User: The target is a DUF5071 domain-containing protein from Undibacterium: MTAAGPVAAVPILEGLFIWLQDINYPIARLIADFLVTVGDPLIPHIKKILRSNDQPWIEFVLDYVVAQLAPEHIHALKAELNQLAMTGMSESGVTAIRIGASVGIWDQKTLNWMLDNNIRACEEFLLELKALKAEASREQQV
The starting design is a 66-residue minibinder: MSKSQQLAPFYEILDFMKENGAEFPEEIRDIERMLNELDASGPSQEDVDRFGLDIWALFAKVLAAQ

In silico complex, binder last:
Amino acid sequence: MTAAGPVAAVPILEGLFIWLQDINYPIARLIADFLVTVGDPLIPHIKKILRSNDQPWIEFVLDYVVAQLAPEHIHALKAELNQLAMTGMSESGVTAIRIGASVGIWDQKTLNWMLDNNIRACEEFLLELKALKAEASREQQV
Amino acid sequence: MSKSQQLAPFYEILDFMKENGAEFPEEIRDIERMLNELDASGPSQEDVDRFGLDIWALFAKVLAAQ
């Protein structure tokens, strides 16, 4: 579907990104494939979405747009990918790490630290659940 | 997303095509009529989805003509 000169669509990009809030809409994947072709004008819109609190929207934009961009455009999103990667224990954080690693945003030391930080967050959450399970079992035995 | 929120991007696409789609005047007129009728009708999600594919197909033609 992509045409030469996708920059002509710049005025409507915000409206097009709205459709990626739910990838199950039939038009959503067609829009994502088009958006990937737009280039630099896309970046401010992606930054706005990645900084939002709409986790499904963030995940769909990461999977269907950001992951498909040329490396230089992914590098332009380094700050946003850093922030997602540092959140801990989130699907969008893991996806951000995967995308950034694929284009060399971080050296190995930084990448290892980000992964360890996320692993630690998961371990803390697991310990909380185990404590609750133990408490629930004691209450039943009393 | 509400159906009203889903229709807003369609109006944006329509406005784009009116400014850039001089080669498709009848098609743009028809899609505008269909969008207005869709908006007025209280459409099902299926109706919105089907229209979305129709307006996108025309949008693609307008872009290709650039």
């Amino acid at each position: 579907m992509t045409a030469a000169g996708p920059v002509a669509a710049v005025p409507i990009l915000e409206g097009l990104f709205i459709w990626l809030q739910d990838i199950n809409y039939p038009i959503a994947r067609l829009i994502a494939d088009f958006l990937v072709t737009v280039g630099d004008p896309l970046i401010p819109h992606i930054k706005k979405i990645l900084r939002s609190n709409d986790q499904p929207w963030i995940e769909f934009v990461l999977d269907y747009v950001v992951a498909q961009l040329a490396p230089e455009h992914i590098h332009a999103l380094k700050a946003e990918l850093n922030q997602l990667a540092m959140t801990g224990m989130s699907e969008s954080g893991v996806t951000a790490i995967r995308i950034g690693a694929s284009v060399g945003i971080w050296d190995q030391k930084t990448l290892n630290w980000m992964l360890d930080n996320n692993i630690r967050a998961c371990e803390e959450f697991l310990l909380e659940l185990k404590a609750l399970k133990a408490e629930a079992s004691r209450e039943q035995q009393v | 997303m509400s159906k009203s929120q889903q229709l807003a991007p369609f109006y944006e696409i329509l406005d784009f095509m009116k400014e850039n789609g001089a080669e498709f005047p009848e098609e743009i007129r028809d899609i505008e009529r269909m969008l207005n009728e869709l908006d007025a009708s209280g459409p099902s999600q299926e109706d919105v989805d089907r229209f979305g594919l129709d307006i996108w197909a025309l949008f693609a033609k307008v872009l290709a003509a650039q």
Where do they meet?

Reply: The binder's first and third helices cover a largely hydrophobic, mostly helical site. Helix 1 lies against target Ala8, Ile12, Gly15, Leu16, Trp19 and Tyr25, while helix 3 mainly meets target Pro26, Ile27, Leu30, Ile31 and Phe34. All structures and binding outcomes here are computed predictions, not measurements.

User: Binder Glu12, in helix 1, only grazes target Ile12 and Gly15. What does Glu12 to Val do?

Reply: Predicted binding is essentially unchanged. Valine rests against target Ile12, but that contact brings no clear benefit, so the start remains the working design.

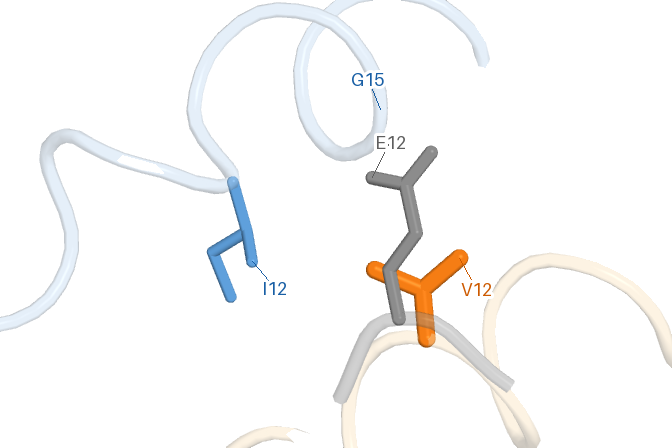
Binder Glu12 to Val beside target Ile12 and Gly15, with the old side chain gray, the new one orange and target residues blue. Here and below, any dashes link polar atoms that lie close in one sampled model; the discussion ignores those that don't recur across predictions.

User: In helix 3, binder Phe59 contacts target Ile12. How about Phe59 to Tyr?

Reply: This variant ranks lower, and the model cannot place it with confidence. The added hydroxyl may be costly to bury in nonpolar surroundings.

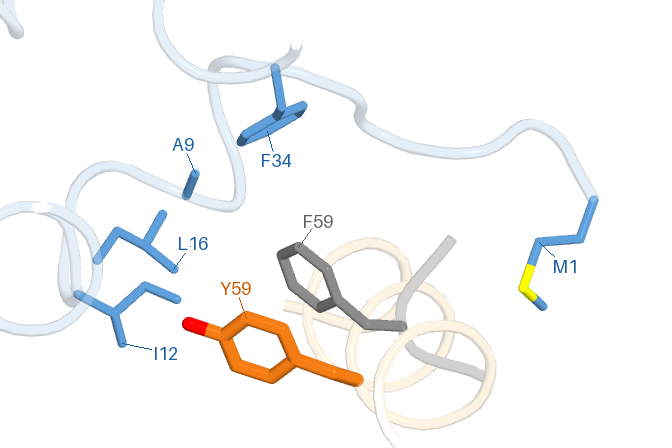
Binder Phe59 to Tyr, with target Ile12, Leu16 and Phe34.

User: Binder Leu53, also in helix 3, leans on target Pro26. What follows from Leu53 to Phe?

Reply: Predicted binding is weaker. No reliable pose emerges, so it is only an inference that the rigid ring is too bulky here.

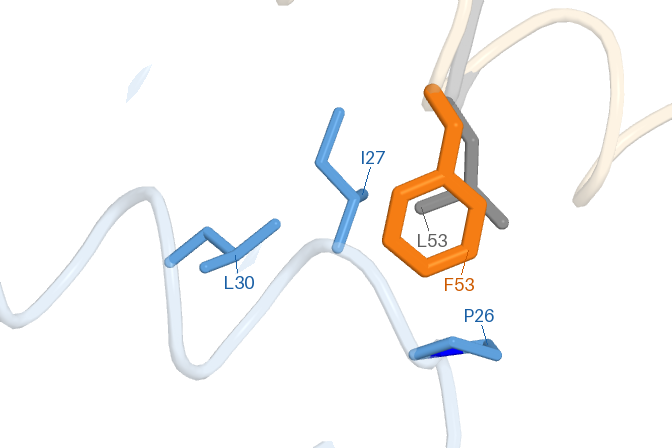
Binder Leu53 to Phe, with target Pro26, Ile27 and Leu30.

User: Back at the binder's contact with target Ile12, what about Phe59 to Trp?

Reply: It ranks worse, and its placement is uncertain. Tyrosine and tryptophan both add size and a polar group, which suggests that this spot prefers the smaller, purely nonpolar ring.

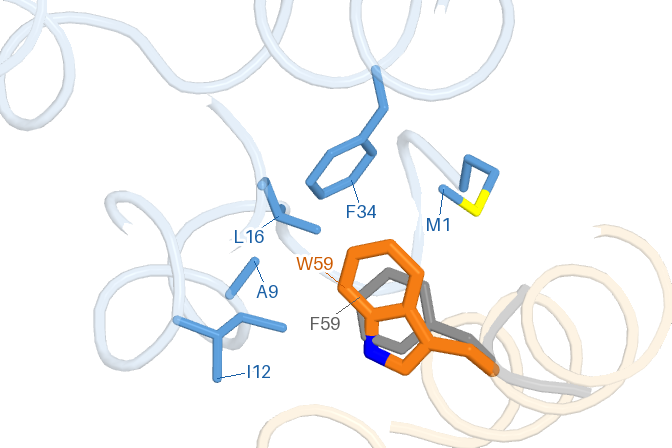
Binder Phe59 to Trp, with target Ile12, Leu16 and Phe34.

User: Binder Asp49 touches target Pro26 from helix 3. How does Asp49 to Trp fare?

Reply: Predicted binding is reduced. Aromatic rings often stack well on proline, but this variant gives no dependable structure to explain the loss. The working design is still the start.

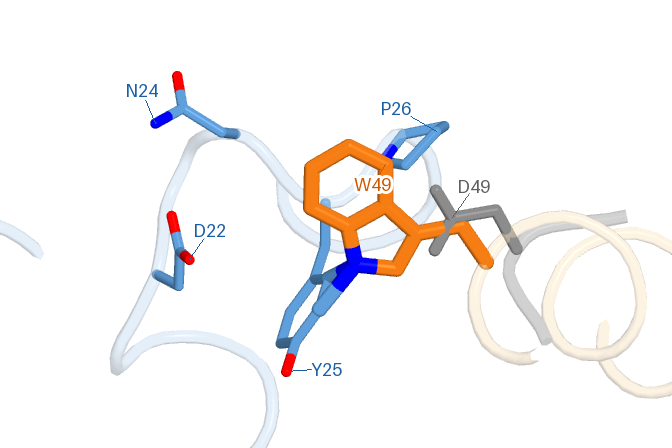
Binder Asp49 to Trp, with target Asp22, Asn24, Tyr25 and Pro26.

User: Late in helix 3, binder Leu63 meets target Met1 and Phe34. What happens with Leu63 to Val?

Reply: The variant ranks higher and becomes the working design. Val63 keeps target Phe34 and trades target Met1 for Gly5. Elsewhere, binder Phe59 now reaches target Phe34, and binder Met1 makes a backbone hydrogen bond to target Tyr25. The shorter side chain may let the whole binder settle more snugly.

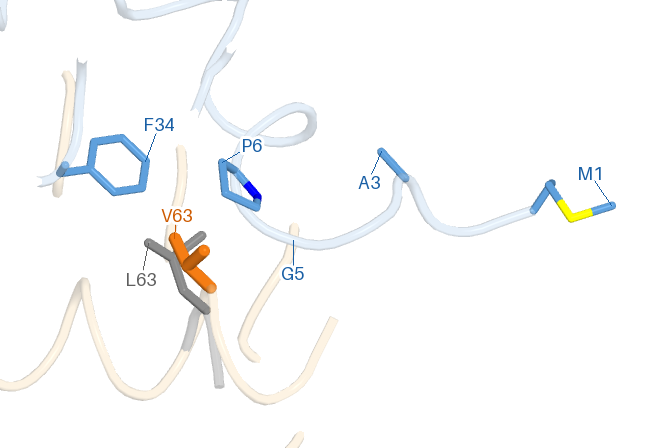
Binder Leu63 to Val, with target Met1, Gly5, Pro6 and Phe34.

User: With Val63 in place, binder Leu53 still sits on target Pro26. What does Leu53 to Phe do now?

Reply: It ranks far lower than the working design, again without a trustworthy pose. A loss in both backgrounds suggests that the ring itself suits this position poorly.

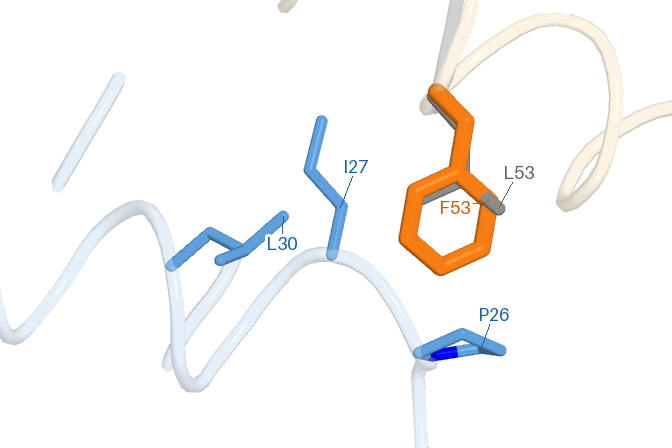
Binder Leu53 to Phe, shown near target Pro26, Ile27 and Leu30.

User: Binder Ile13, in helix 1, contacts target Leu16, and binder Val63 contacts target Gly5 and Phe34. What about Ile13 to Leu together with Val63 to Leu?

Reply: Together they weaken predicted binding. Leu13 only brushes target Ile12 and Leu16, while Leu63 retains target Phe34 but loses Gly5. Looser packing at either position could be responsible, though the earlier comparison already favors valine at 63.

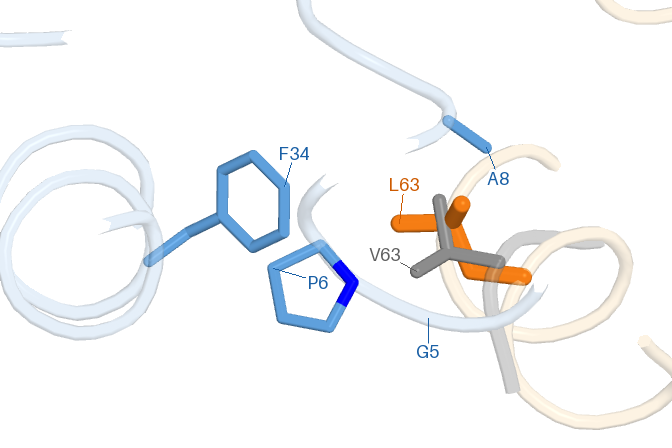
Binder Val63 to Leu, with target Gly5, Pro6, Ala8 and Phe34.

User: Binder Phe10, in helix 1, lies against target Trp19. How does Phe10 to Tyr compare?

Reply: Predicted binding is far weaker, and the model finds no convincing arrangement for the complex. The only addition is a hydroxyl, which may lack room or a hydrogen-bonding partner.

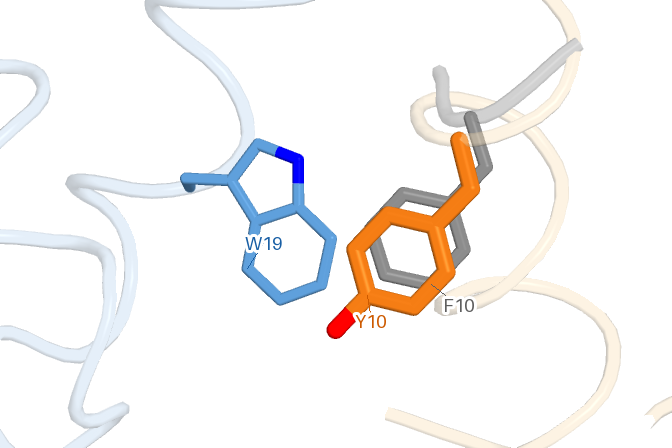
Binder Phe10 to Tyr, with target Trp19.

User: Binder Gln45, in helix 3, makes glancing contact with target Tyr25. And Gln45 to Ile?

Reply: That substitution ranks lower. Its pose is too uncertain to show why, but extra hydrophobicity at this edge is evidently not enough to help.

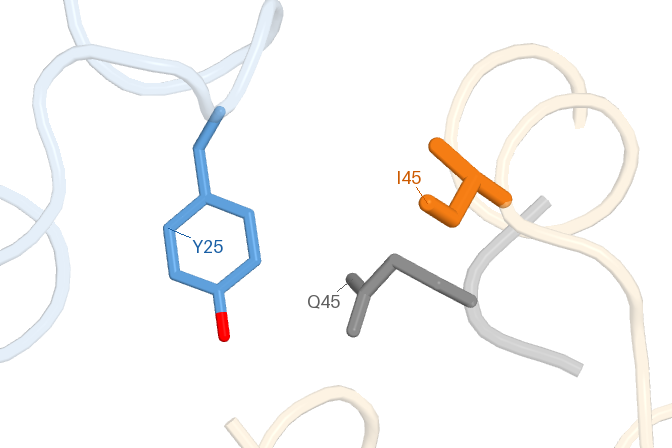
Binder Gln45 to Ile, with target Tyr25.

User: Binder Phe16, in helix 1, now covers target Ala8, Ala9 and Ile12, while binder Ala60, in helix 3, has no consistent target contact. What comes of Phe16 to Trp plus Ala60 to Met?

Reply: Predicted binding is greatly improved, and both join Val63 in the working design. Trp16 keeps the old contacts and hydrogen bonds to the backbone of target Ala8, something phenylalanine's ring has no NH to do. Met60 reaches target Phe34. Binder Val63 also gains target Pro6 and binder Gln66 gains target Ala8, although binder Met1 loses target Ile18. The hydrogen bond and added packing plausibly both help, but neither substitution is assessed alone.

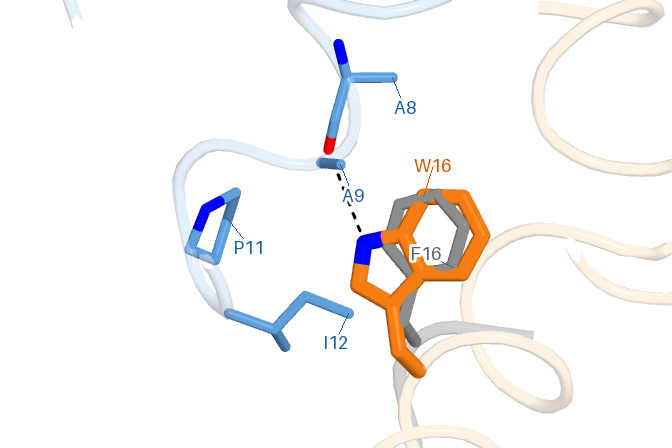
Binder Phe16 to Trp, with target Ala8, Ala9, Pro11 and Ile12.

User: In this working design, binder Glu12 rests on target Ile12. What is the effect of Glu12 to Tyr?

Reply: The variant ranks far worse. Tyr12 lies on target Gly15 instead, and contacts disappear between binder Gln6 and target Trp19, binder Leu53 and target Pro26, and binder Val63 and target Pro6. Since the smaller valine is tolerated in the starting design, the large ring may be nudging the binder out of position.

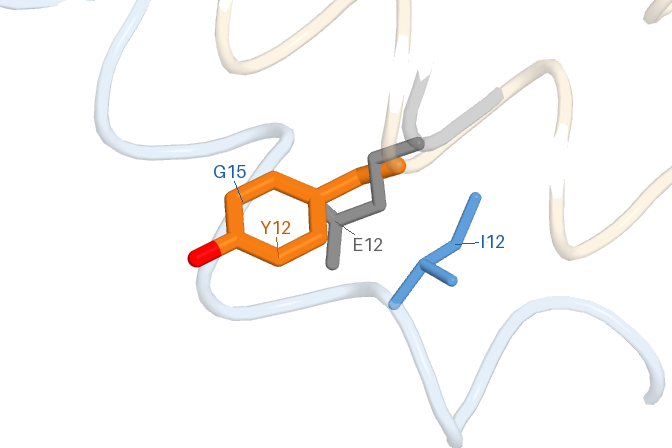
Binder Glu12 to Tyr, with target Ile12 and Gly15.

User: Binder Gln6, early in helix 1, touches target Trp19 and Tyr25. How about Gln6 to Trp?

Reply: Predicted binding is sharply reduced. Trp6 keeps both partners, adds target Ile18 and hydrogen bonds to target Tyr25. At the other end of the site, however, binder Trp16 loses target Ala9 and binder Val63 loses target Pro6. Local gains may come at the expense of the overall fit.

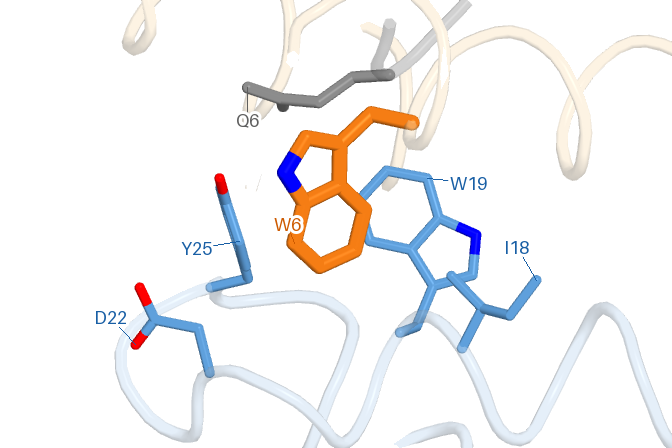
Binder Gln6 to Trp, with target Ile18, Trp19, Asp22 and Tyr25.

User: Binder Val63 sits among target Gly5, Pro6 and Phe34. What does Val63 to Gln give?

Reply: It gives a lower rank. Gln63 holds only target Phe34. Like leucine, glutamine is longer than valine and misses target Gly5, so a compact side chain seems to fit best beside this target loop.

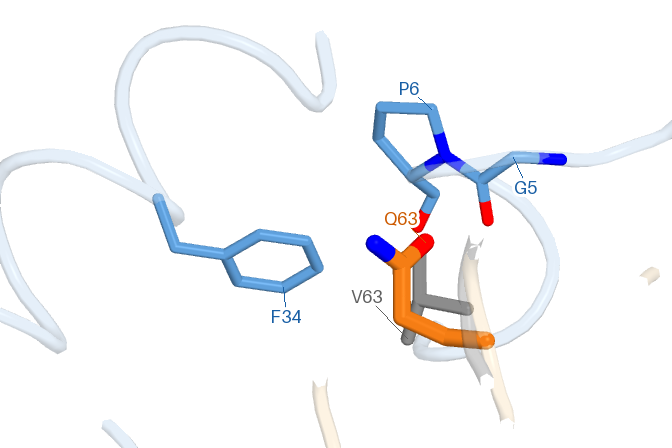
Binder Val63 to Gln, with target Gly5, Pro6 and Phe34.

User: Binder Phe10 and Ile13 contact target Trp19 and Leu16, respectively. What about Phe10 to Asn with Ile13 to Val?

Reply: The pair ranks far lower. Asn10 still meets target Trp19, but Val13 only skims target Ile12 and Leu16, and binder Gln6 loses target Trp19. New contacts from binder Pro9, Leu53 and Trp56, to target Ile18, Ile27 and Trp19 respectively, do not compensate. Both substitutions remove nonpolar surface, a likely cost that cannot be assigned to either alone.

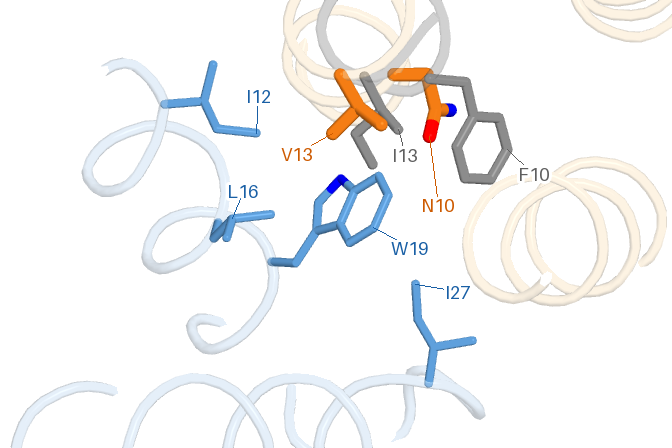
Binder Phe10 to Asn and Ile13 to Val, with target Ile12, Leu16, Trp19 and Ile27.

User: Binder Met1, in the opening loop, touches target Trp19 and Tyr25, with a backbone hydrogen bond to the latter. How does Met1 to Leu rank?

Reply: About level, so the working design keeps methionine. Leu1 exchanges target Trp19 for Ile18 and preserves both interactions with target Tyr25. One nonpolar contact probably stands in for another.

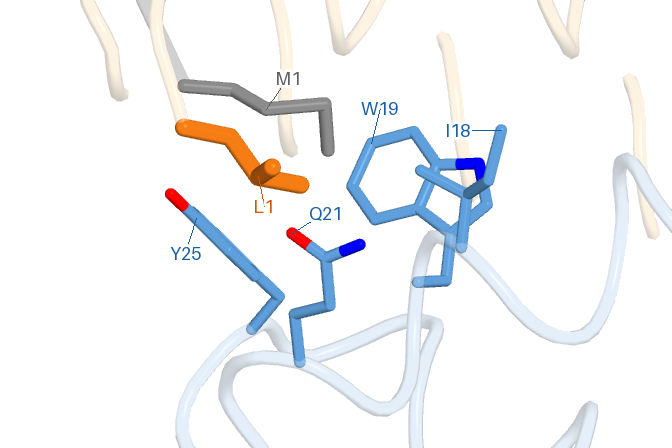
Binder Met1 to Leu, with target Ile18, Trp19, Gln21 and Tyr25.

User: Binder Trp56, in helix 3, contacts target Leu16, Ile27, Leu30, Ile31 and Phe34. What if Trp56 to Val is combined with Met1 to Val, at the binder's contact with target Trp19 and Tyr25?

Reply: Predicted binding is much weaker, and no pose can be trusted. Valine is probably too small to fill the hydrophobic patch that tryptophan spans, though the substitution at position 1 may contribute too.

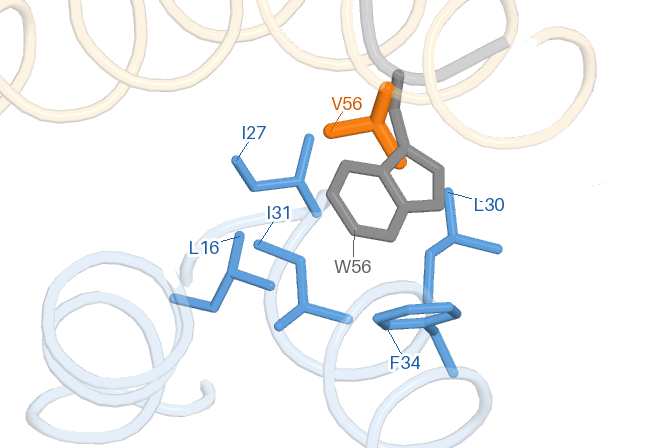
Binder Trp56 to Val, with target Leu16, Ile27, Leu30, Ile31 and Phe34.

User: Binder Pro9, within helix 1, touches target Trp19. What happens with Pro9 to Leu?

Reply: This variant ranks far higher and becomes the working design. Leu9 spans target Gly15, Ile18 and Trp19, and binder Met1 regains target Ile18. Leucine likely fills the space over the glycine, which has no side chain. It also supplies the backbone NH that proline lacks, which may steady the helix.

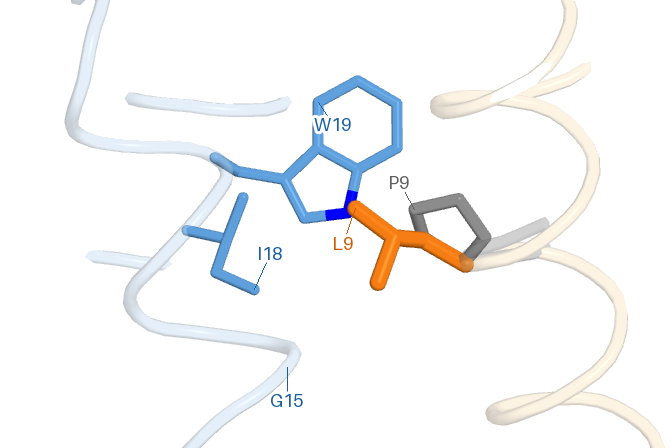
Binder Pro9 to Leu, with target Gly15, Ile18 and Trp19.

User: Which design ranks best overall?

Reply: The one carrying Pro9 to Leu, Phe16 to Trp, Ala60 to Met and Leu63 to Val. It ranks far above the start, with a confidently predicted interface.
Its sequence is: MSKSQQLALFYEILDWMKENGAEFPEEIRDIERMLNELDASGPSQEDVDRFGLDIWALFMKVVAAQ

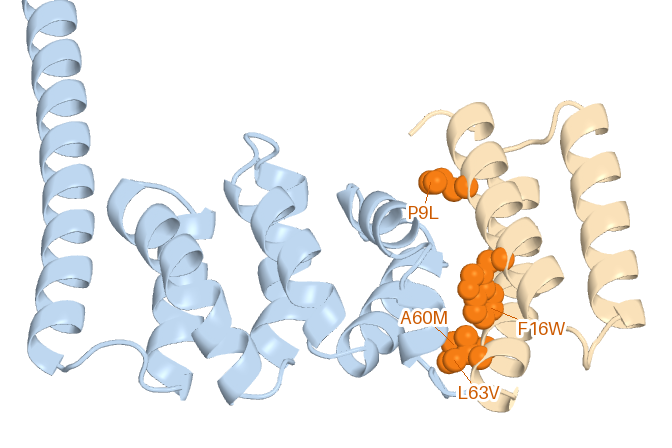
The whole final complex, with the target pale blue, the binder pale orange and side chains that differ from the start as orange spheres.

User: What does this target want from a binder?

Reply: The predictions favor two helices bearing nonpolar side chains of well-matched size. On binder helix 1, that means leucine at 9 over target Gly15, Ile18 and Trp19, phenylalanine at 10 against target Trp19, and isoleucine at 13 against target Leu16. Tryptophan at 16, bonding to the backbone of target Ala8, is favored jointly with methionine at 60 against target Phe34.

On binder helix 3, Trp56 covers the broad hydrophobic patch, Leu53 rests on target Pro26, Phe59 bridges target Ile12 and Phe34, and compact Val63 fits beside target Gly5 and Pro6. The evidence for binder Ile13 and Trp56 comes only from paired substitutions.

Binder position 1 tolerates leucine, and position 12 tolerates valine in the starting design. The predictions disfavor large aromatics at binder positions 6, 12, 49 and 53, tyrosine at 10, tyrosine or tryptophan at 59, isoleucine at 45, proline at 9, and leucine or glutamine at 63. Added bulk appears to help only where it fills available space and leaves the rest of the interface seated.